# A minibinder against a hemerythrin-like protein

The target was a hemerythrin-like domain-containing protein from Acidihalobacter.

Target sequence: MNHFDQAFLGEHREMEARLEGLEELAGGGHWDKAAEIVARQKAHLVHHIDVEERIVYPAFETVADDEGRRTLAFLRKRHQELPVFFDELADAVAAHDHQDVQDTLQTLLRIVADHHATEERDVFPLFEPESRLQAVGERAASELEGAV

Starting binder sequence: SDEERLRRKIAEKVREEAEKIIERFVRETLGKRRSDYTAVIEIGNPKTLRKWFALVTLYDLDGDLDPALVLRFRYSLDEGRIYSAKILKPVRN

A model of the two together, with the target as the first chain:
């Protein structure tokens, strides 16, 4: 697994796992810990989005066909939506509302997983070793790891 | 299954309520006709069936890759109505 995959797939799996763990934390009444995790994962998300929007997506765009450009437009739209869903989850946790957390989290997990799967299927393979985008991918991976 | 049918019926109701608000917003706030846009409405599918969301993306007929407007609605099954709306991407024009 190259550096790009280690960085980006690693963050995708970590975010999914941290979000999945929130259901048990809230169910057990661990509201302060749940709130800390939501805030931390939102900060990681915002940084992750920033690197993708500045480096990964523009590079992909240079080689995308019409279908790829449509995919990219939807991915960019999701980046505008995702932080708001984290805010909704944070509000549900702050309210200690078990049912709202369950419903909001189930929806967020599905949207996040679909977003990640789309990137992993349609975007990330262009940054494979020895591709013409390998150097850009290495820069993106370094930025993702360096700014937290 | 019976749960799948129930979920589809609720989702249809959420979509109908969202469409009513969208039509009113486009007409009264934007001064446009609903037919001036293509809408994509995505319905959230909650675990407990109680609180749903709808993500609405409006596209101009001409510049269709960049959304003209993105809205998020929250729907309460118990109240049978949309009780919250938020603009996620404001009107481009």
């Amino acid at each position: 697994m190259n550096h790009f995959d280690q960085a980006f797939l690693g963050e995708h799996r970590e975010m999914e796992a941290r979000l999945e763990g929130l259901e048990e934390l809230a169910g057990g009444g661990h509201w302060d810990k749940a709130a800390e995790i939501v805030a931390r994962q939102k900060a990681h998300l915002v940084h992750h989005i920033d690197v993708e929007e500045r480096i990964v997506y523009p590079a992909f765009e240079t080689v995308a066909d019409d279908e790829g450009r449509r995919t990219l437009a939807f991915l960019r739209k999701r980046h505008q939506e995702l932080p708001v869903f984290f805010d909704e989850l944070a509000d549900a946790v702050a309210a200690h509302d078990h049912q709202d957390v369950q419903d909001t989290l189930q929806t967020l997990l599905r949207i996040v997983a679909d977003h990640h799967a789309t990137e992993e299927r349609d975007v990330f393979p262009l940054f494979e070793p020895e591709s013409r985008l390998q150097a850009v991918g290495e820069r993106a991976a370094s930025e993702l790891e360096g700014a937290v | 299954s019976d749960e799948e049918r129930l979920r589809r019926k609720i989702a249809e109701k959420v979509r109908e309520e969202a469409e009513k608000i969208i039509e009113r917003f486009v007409r009264e706030t934007l001064g446009k006709r609903r037919s001036d846009y293509t809408a994509v409405i995505e319905i959230g599918n909650p675990k407990t069936l109680r609180k749903w969301f709808a993500l609405v993306t409006l596209y101009d007929l001409d510049g269709d890759l960049d959304p003209a407007l993105v809205l998020r609605f929250r729907y309460s099954l118990d109240e049978g109505r949309i009780y919250s709306a938020k603009i996620l991407k404001p009107v481009r024009n």

All structures here were computer models, and their effects on binding were predicted from those models rather than measured.

## The binder's central loop and second strand

The first candidate combined V26I, P46S and R72Q, and computed binding fell sharply. No reliable pose emerged. Binder V26, in the first helix, had made no lasting target contact, but loop residue P46 had rested against target D103, and R72 on strand 3 had formed a salt bridge with target E88. The three effects could not be separated here.

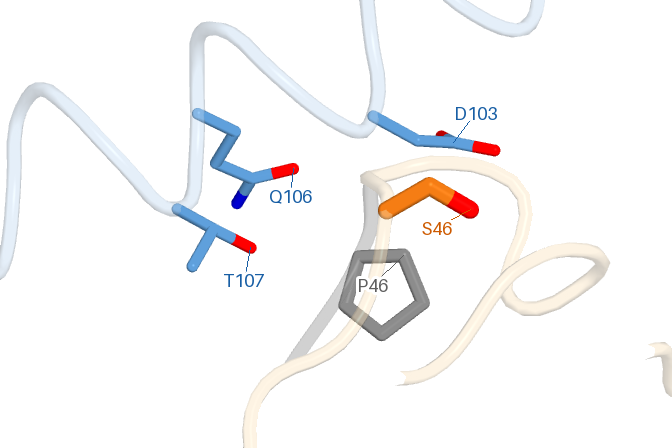
P46S is overlaid on the earlier pose near target D103, Q106 and T107, with the old side chain gray, the new one orange and target residues blue. Only one of the repeated predictions is pictured each time, with dashes for its possible hydrogen bonds; the text follows the consensus of the predictions, so the two can differ.

F53W, on strand 2, was predicted to be neutral. Tryptophan kept phenylalanine's packing against target F85, T107 and I111 and added a hydrogen bond to T107. The patch apparently had room for a larger ring without rewarding it, and F53 stayed.

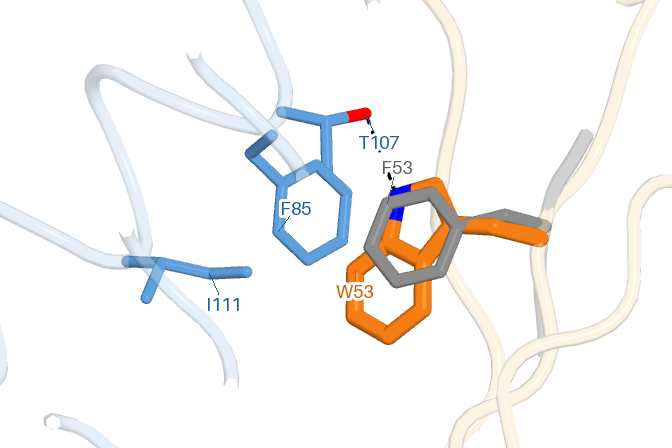
F53W is shown with target F85, T107 and I111.

P46S alone was predicted to be highly deleterious, and the binder could not be placed with confidence. Besides touching target D103, proline restricts the backbone, so it may have held the loop in shape for its neighbors' contacts. This change would have been enough to account for the first candidate's result.

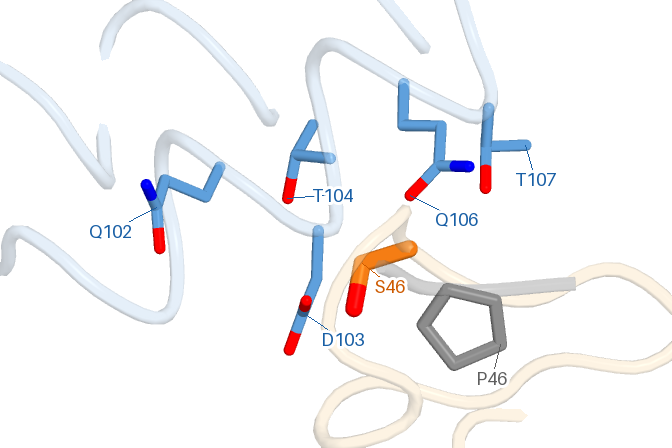
P46S is overlaid on the earlier pose beside target D103, Q106 and T107.

Computed binding also dropped steeply with Y59F, which left the pose uncertain. The strand 2 tyrosine had only grazed target K77, so its contacts did not explain why removing a hydroxyl cost so much.

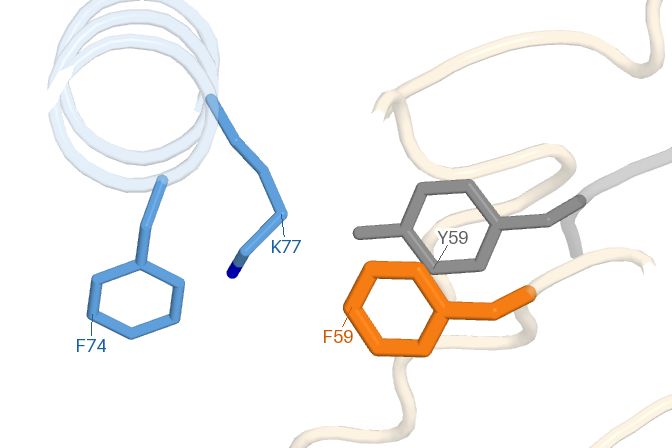
Y59F is shown near target F74 and K77.

T48R was expected to reduce affinity greatly, and gave no dependable pose. In the loop, threonine had nestled against target Q102 and D103, hydrogen-bonding to D103 through both backbone and side chain. Arginine might seem a natural partner for aspartate, but it was probably too long to reproduce that close fit.

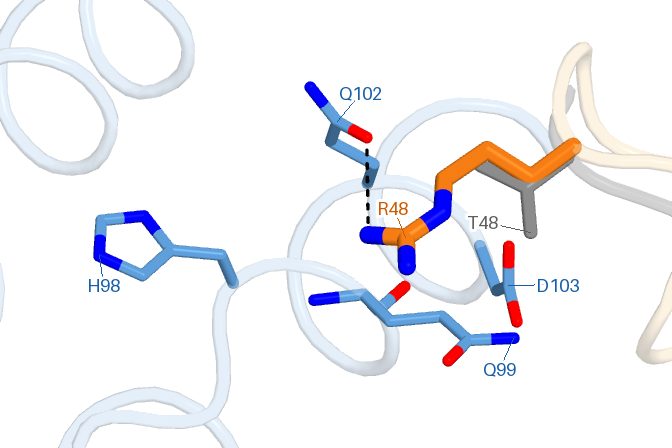
T48R is shown with target Q99, Q102 and D103.

## The first strand and the edge of the sheet

A candidate with I43A, Y59S and L65K was far inferior by the score, with no settled pose. Binder I43, on strand 1, had made a backbone hydrogen bond to target R110, and loop residue L65 had leaned on target R70. Shrinking two large side chains may have weakened the sheet, and lysine may have been repelled by R70, but neither idea was isolated.

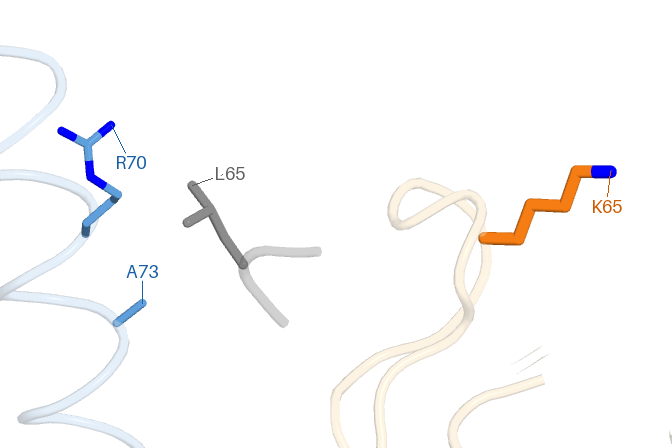
L65K is overlaid on the earlier pose near target R70 and A73.

E42L was predicted to be very harmful. The strand 1 glutamate had formed salt bridges with target K77 and R78. Leucine offered that basic pair no countercharge, a likely reason the model no longer found a convincing pose.

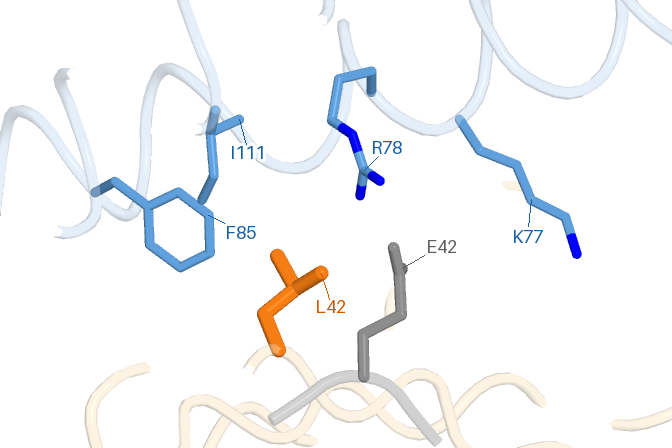
E42L is shown with target K77, R78, F85 and I111.

## The loop along the target's D103 helix

With G44D, K47N and T57W together, computed binding went far down and the pose became unreliable. Binder G44 had only brushed target T107 and R110. K47, however, had formed a salt bridge with target E23 and backbone hydrogen bonds with target D103 and Q106, while T57 on strand 2 had packed against and hydrogen-bonded to target K77. Lost charge, added bulk or lost glycine flexibility could each have contributed.

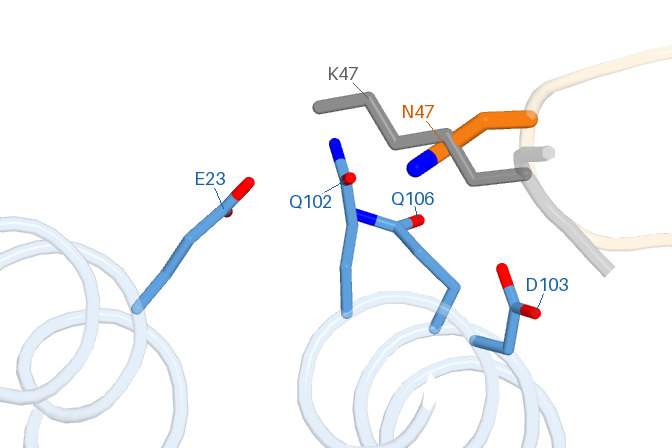
K47N is shown with target E23, Q102, D103 and Q106.

The combination of P46Y, T48K and F53S was expected to reduce affinity severely. It replaced two loop residues that fitted against target D103 and removed the ring lying on target F85, T107 and I111. No trustworthy pose remained to show which mattered most.

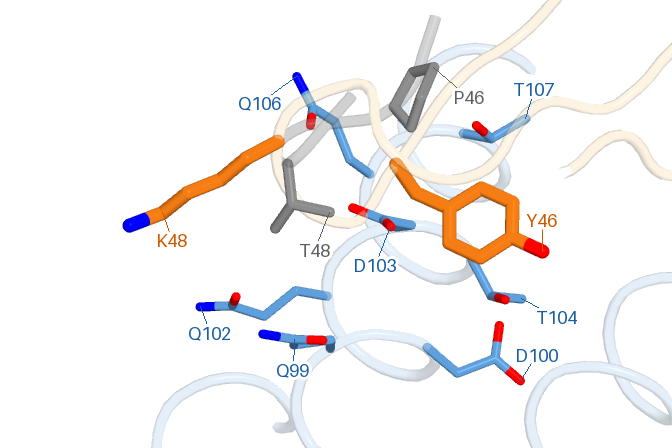
P46Y and T48K are overlaid on the earlier pose near target Q102, D103 and Q106.

G44F, P46R and R50G together were inferior by the score, and the binder's placement was again doubtful. The loop lost its proline against target D103, along with R50's packing and hydrogen bond with target Q99. Moving a glycine from one position to another may also have reshaped it.

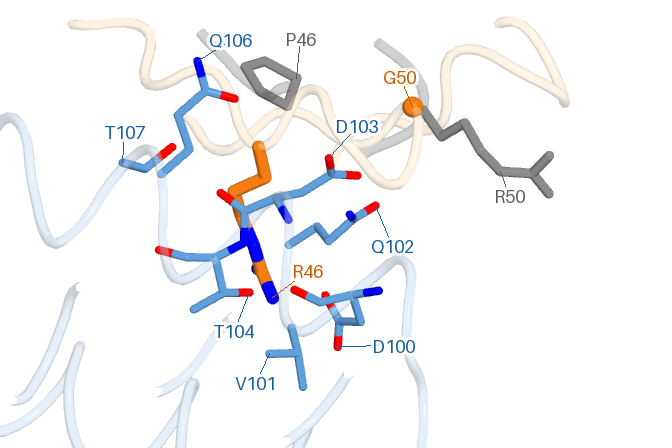
P46R and R50G are overlaid on the earlier pose near target D100, D103 and Q106.

N45E was predicted to be beneficial. Asparagine had made only glancing contact with target Q106, T107 and R110, whereas the glutamate residue made a backbone hydrogen bond to T107. Binder F53 also gained packing on target T104, and binder E42 reached target F74, though it came close to the like charge of target E81. No salt bridge to R110 appeared, so the gain may have come from better seating of the loop. This candidate became the best design so far, and E45 was carried forward.

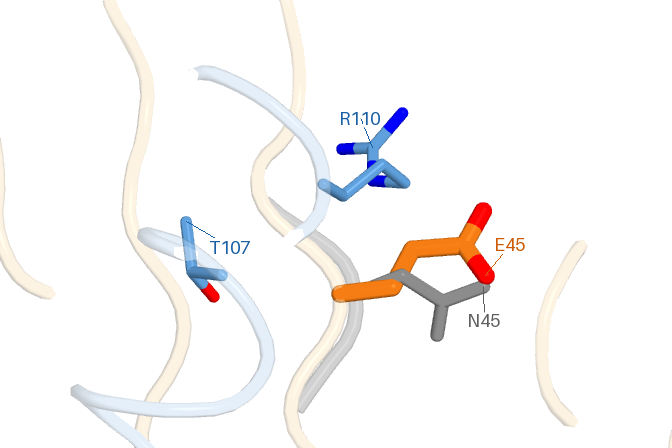
N45E is shown with target T107 and R110.

## Around the target's R70, K77 and R78

Computed binding went down when L65V was added to the N45E design. Leucine had lain against target R69 and R70, but valine reached only R70, and binder E42 lost its contact with target F74. The longer side chain probably covered the arginines' nonpolar stems better.

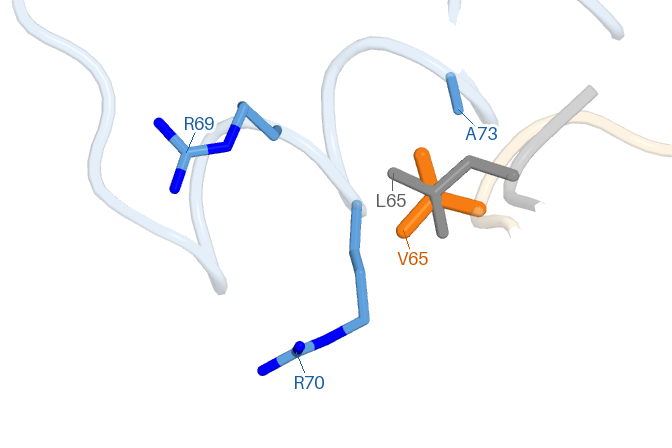
L65V is shown with target R69, R70 and A73.

E42M was predicted to be strongly deleterious and yielded no credible pose. Methionine could in principle have packed on target F74 and avoided repulsion from target E81, but it could not form salt bridges with target K77 and R78. As with leucine, the missing charge seemed decisive.

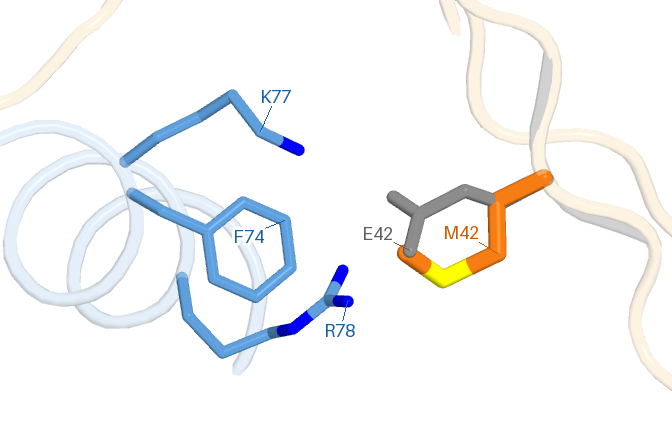
E42M is overlaid on the earlier pose beside target F74, K77 and R78.

A candidate carrying E42Q, E45K and T57D was far inferior by the score, and its pose was unresolved. It neutralized the partner of target K77 and R78, reversed the charge of the residue bonded to target T107, and replaced the threonine against K77. The new aspartate evidently did not make up for these combined losses.

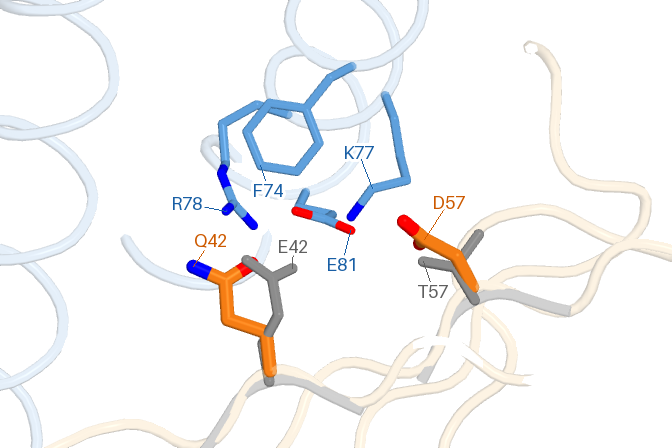
E42Q and T57D are overlaid on the earlier pose near target K77, R78 and E81.

## The sheet over the target's V84, F85 and E88

V14I, L55I and P67V together were expected to enhance affinity greatly. Binder position 14, in the first helix, had no steady target contact before or after, and position 67 on strand 3 gave up its packing on target K77. On strand 2, L55 had touched target E81 and F85, whereas I55 touched F85 and I111, a more hydrophobic setting.

Elsewhere in the binder, E45 gained a backbone hydrogen bond to target Q106, R50 gained one to target D103, and T48 packed on target Q102. E42 moved away from target E81, losing its F74 contact and K77 salt bridge but keeping R78. Isoleucine and valine both favor strands and may have steadied the sheet, though no single change could take the credit. All three were carried forward in the new best design so far.

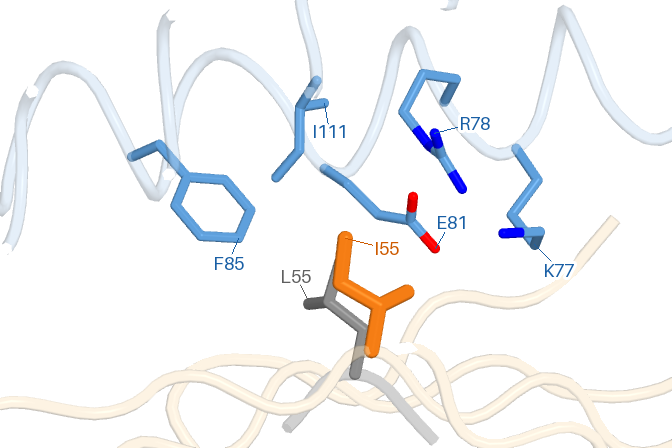
L55I is shown with target E81, F85 and I111.

On that design, L88Y was predicted to be harmless but no improvement. The strand 4 tyrosine kept leucine's packing on target V84 and E88 and added a hydrogen bond to E88, while binder K89 lost contact with V84. The gain and loss may have canceled, and L88 was retained.

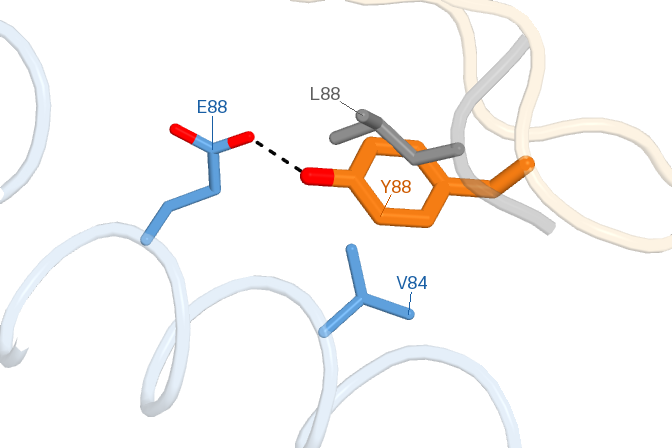
L88Y is shown with target V84 and E88.

F53Y sent computed binding down sharply. Phenylalanine had by then been packing against target F85, E88, T104 and T107. Tyrosine traded the E88 packing for hydrogen bonds to E88 and T104. Those bonds may not have repaid the cost of stripping water from a hydroxyl at the ring's tip, though the contacts alone did not explain so large a drop.

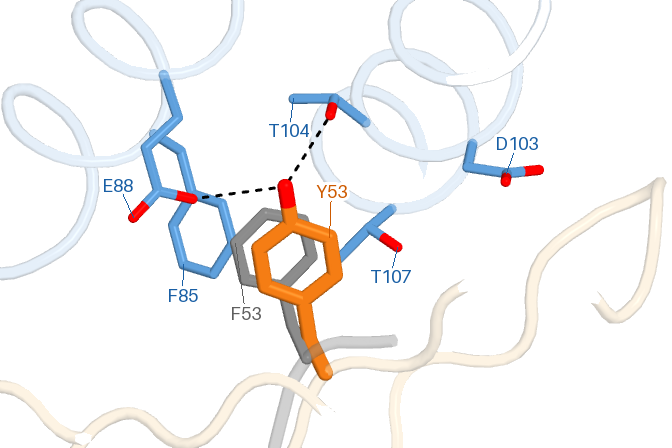
F53Y is shown with target F85, E88, T104 and T107.

## The interface as a whole

The best design overall carried V14I, N45E, L55I and P67V. It was far superior to the start by the score, and its interface was predicted with confidence.

Final binder sequence: SDEERLRRKIAEKIREEAEKIIERFVRETLGKRRSDYTAVIEIGEPKTLRKWFAIVTLYDLDGDLDVALVLRFRYSLDEGRIYSAKILKPVRN

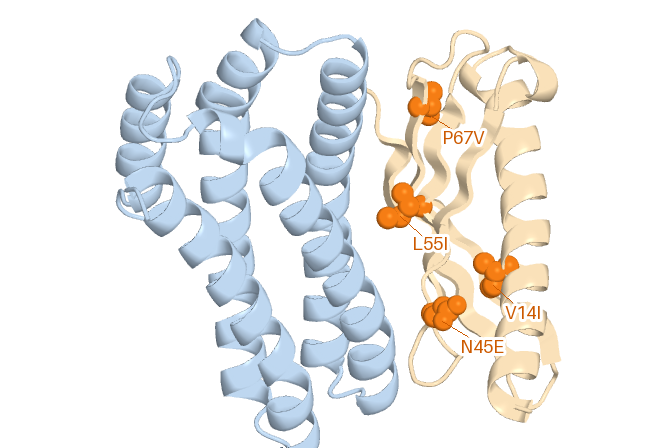
The final complex is shown with the target pale blue, the binder pale orange and the side chains that differ from the start as orange spheres.

The predictions favored a binder with a nonpolar center: F53 and I55 over target F85, with I55 reaching target I111 and binder V70 and L88 extending the packing toward target V84. Around it they favored complementary charges, with binder E42 against target R78, K47 against target E23, and K51, R72 and R74 against target E88 and D100. Of these, only E42 was tested alone.

Along the target's D103 helix, the models preferred a closely fitted loop rich in backbone hydrogen bonds, with glutamate at binder position 45, proline at 46 and a small hydroxyl-bearing threonine at 48. They argued against neutralizing E42, replacing P46, putting a long basic residue at 48, shortening L65, removing the hydroxyl of Y59 or adding one to F53. Extra hydrogen bonds from larger aromatic side chains brought no predicted gain.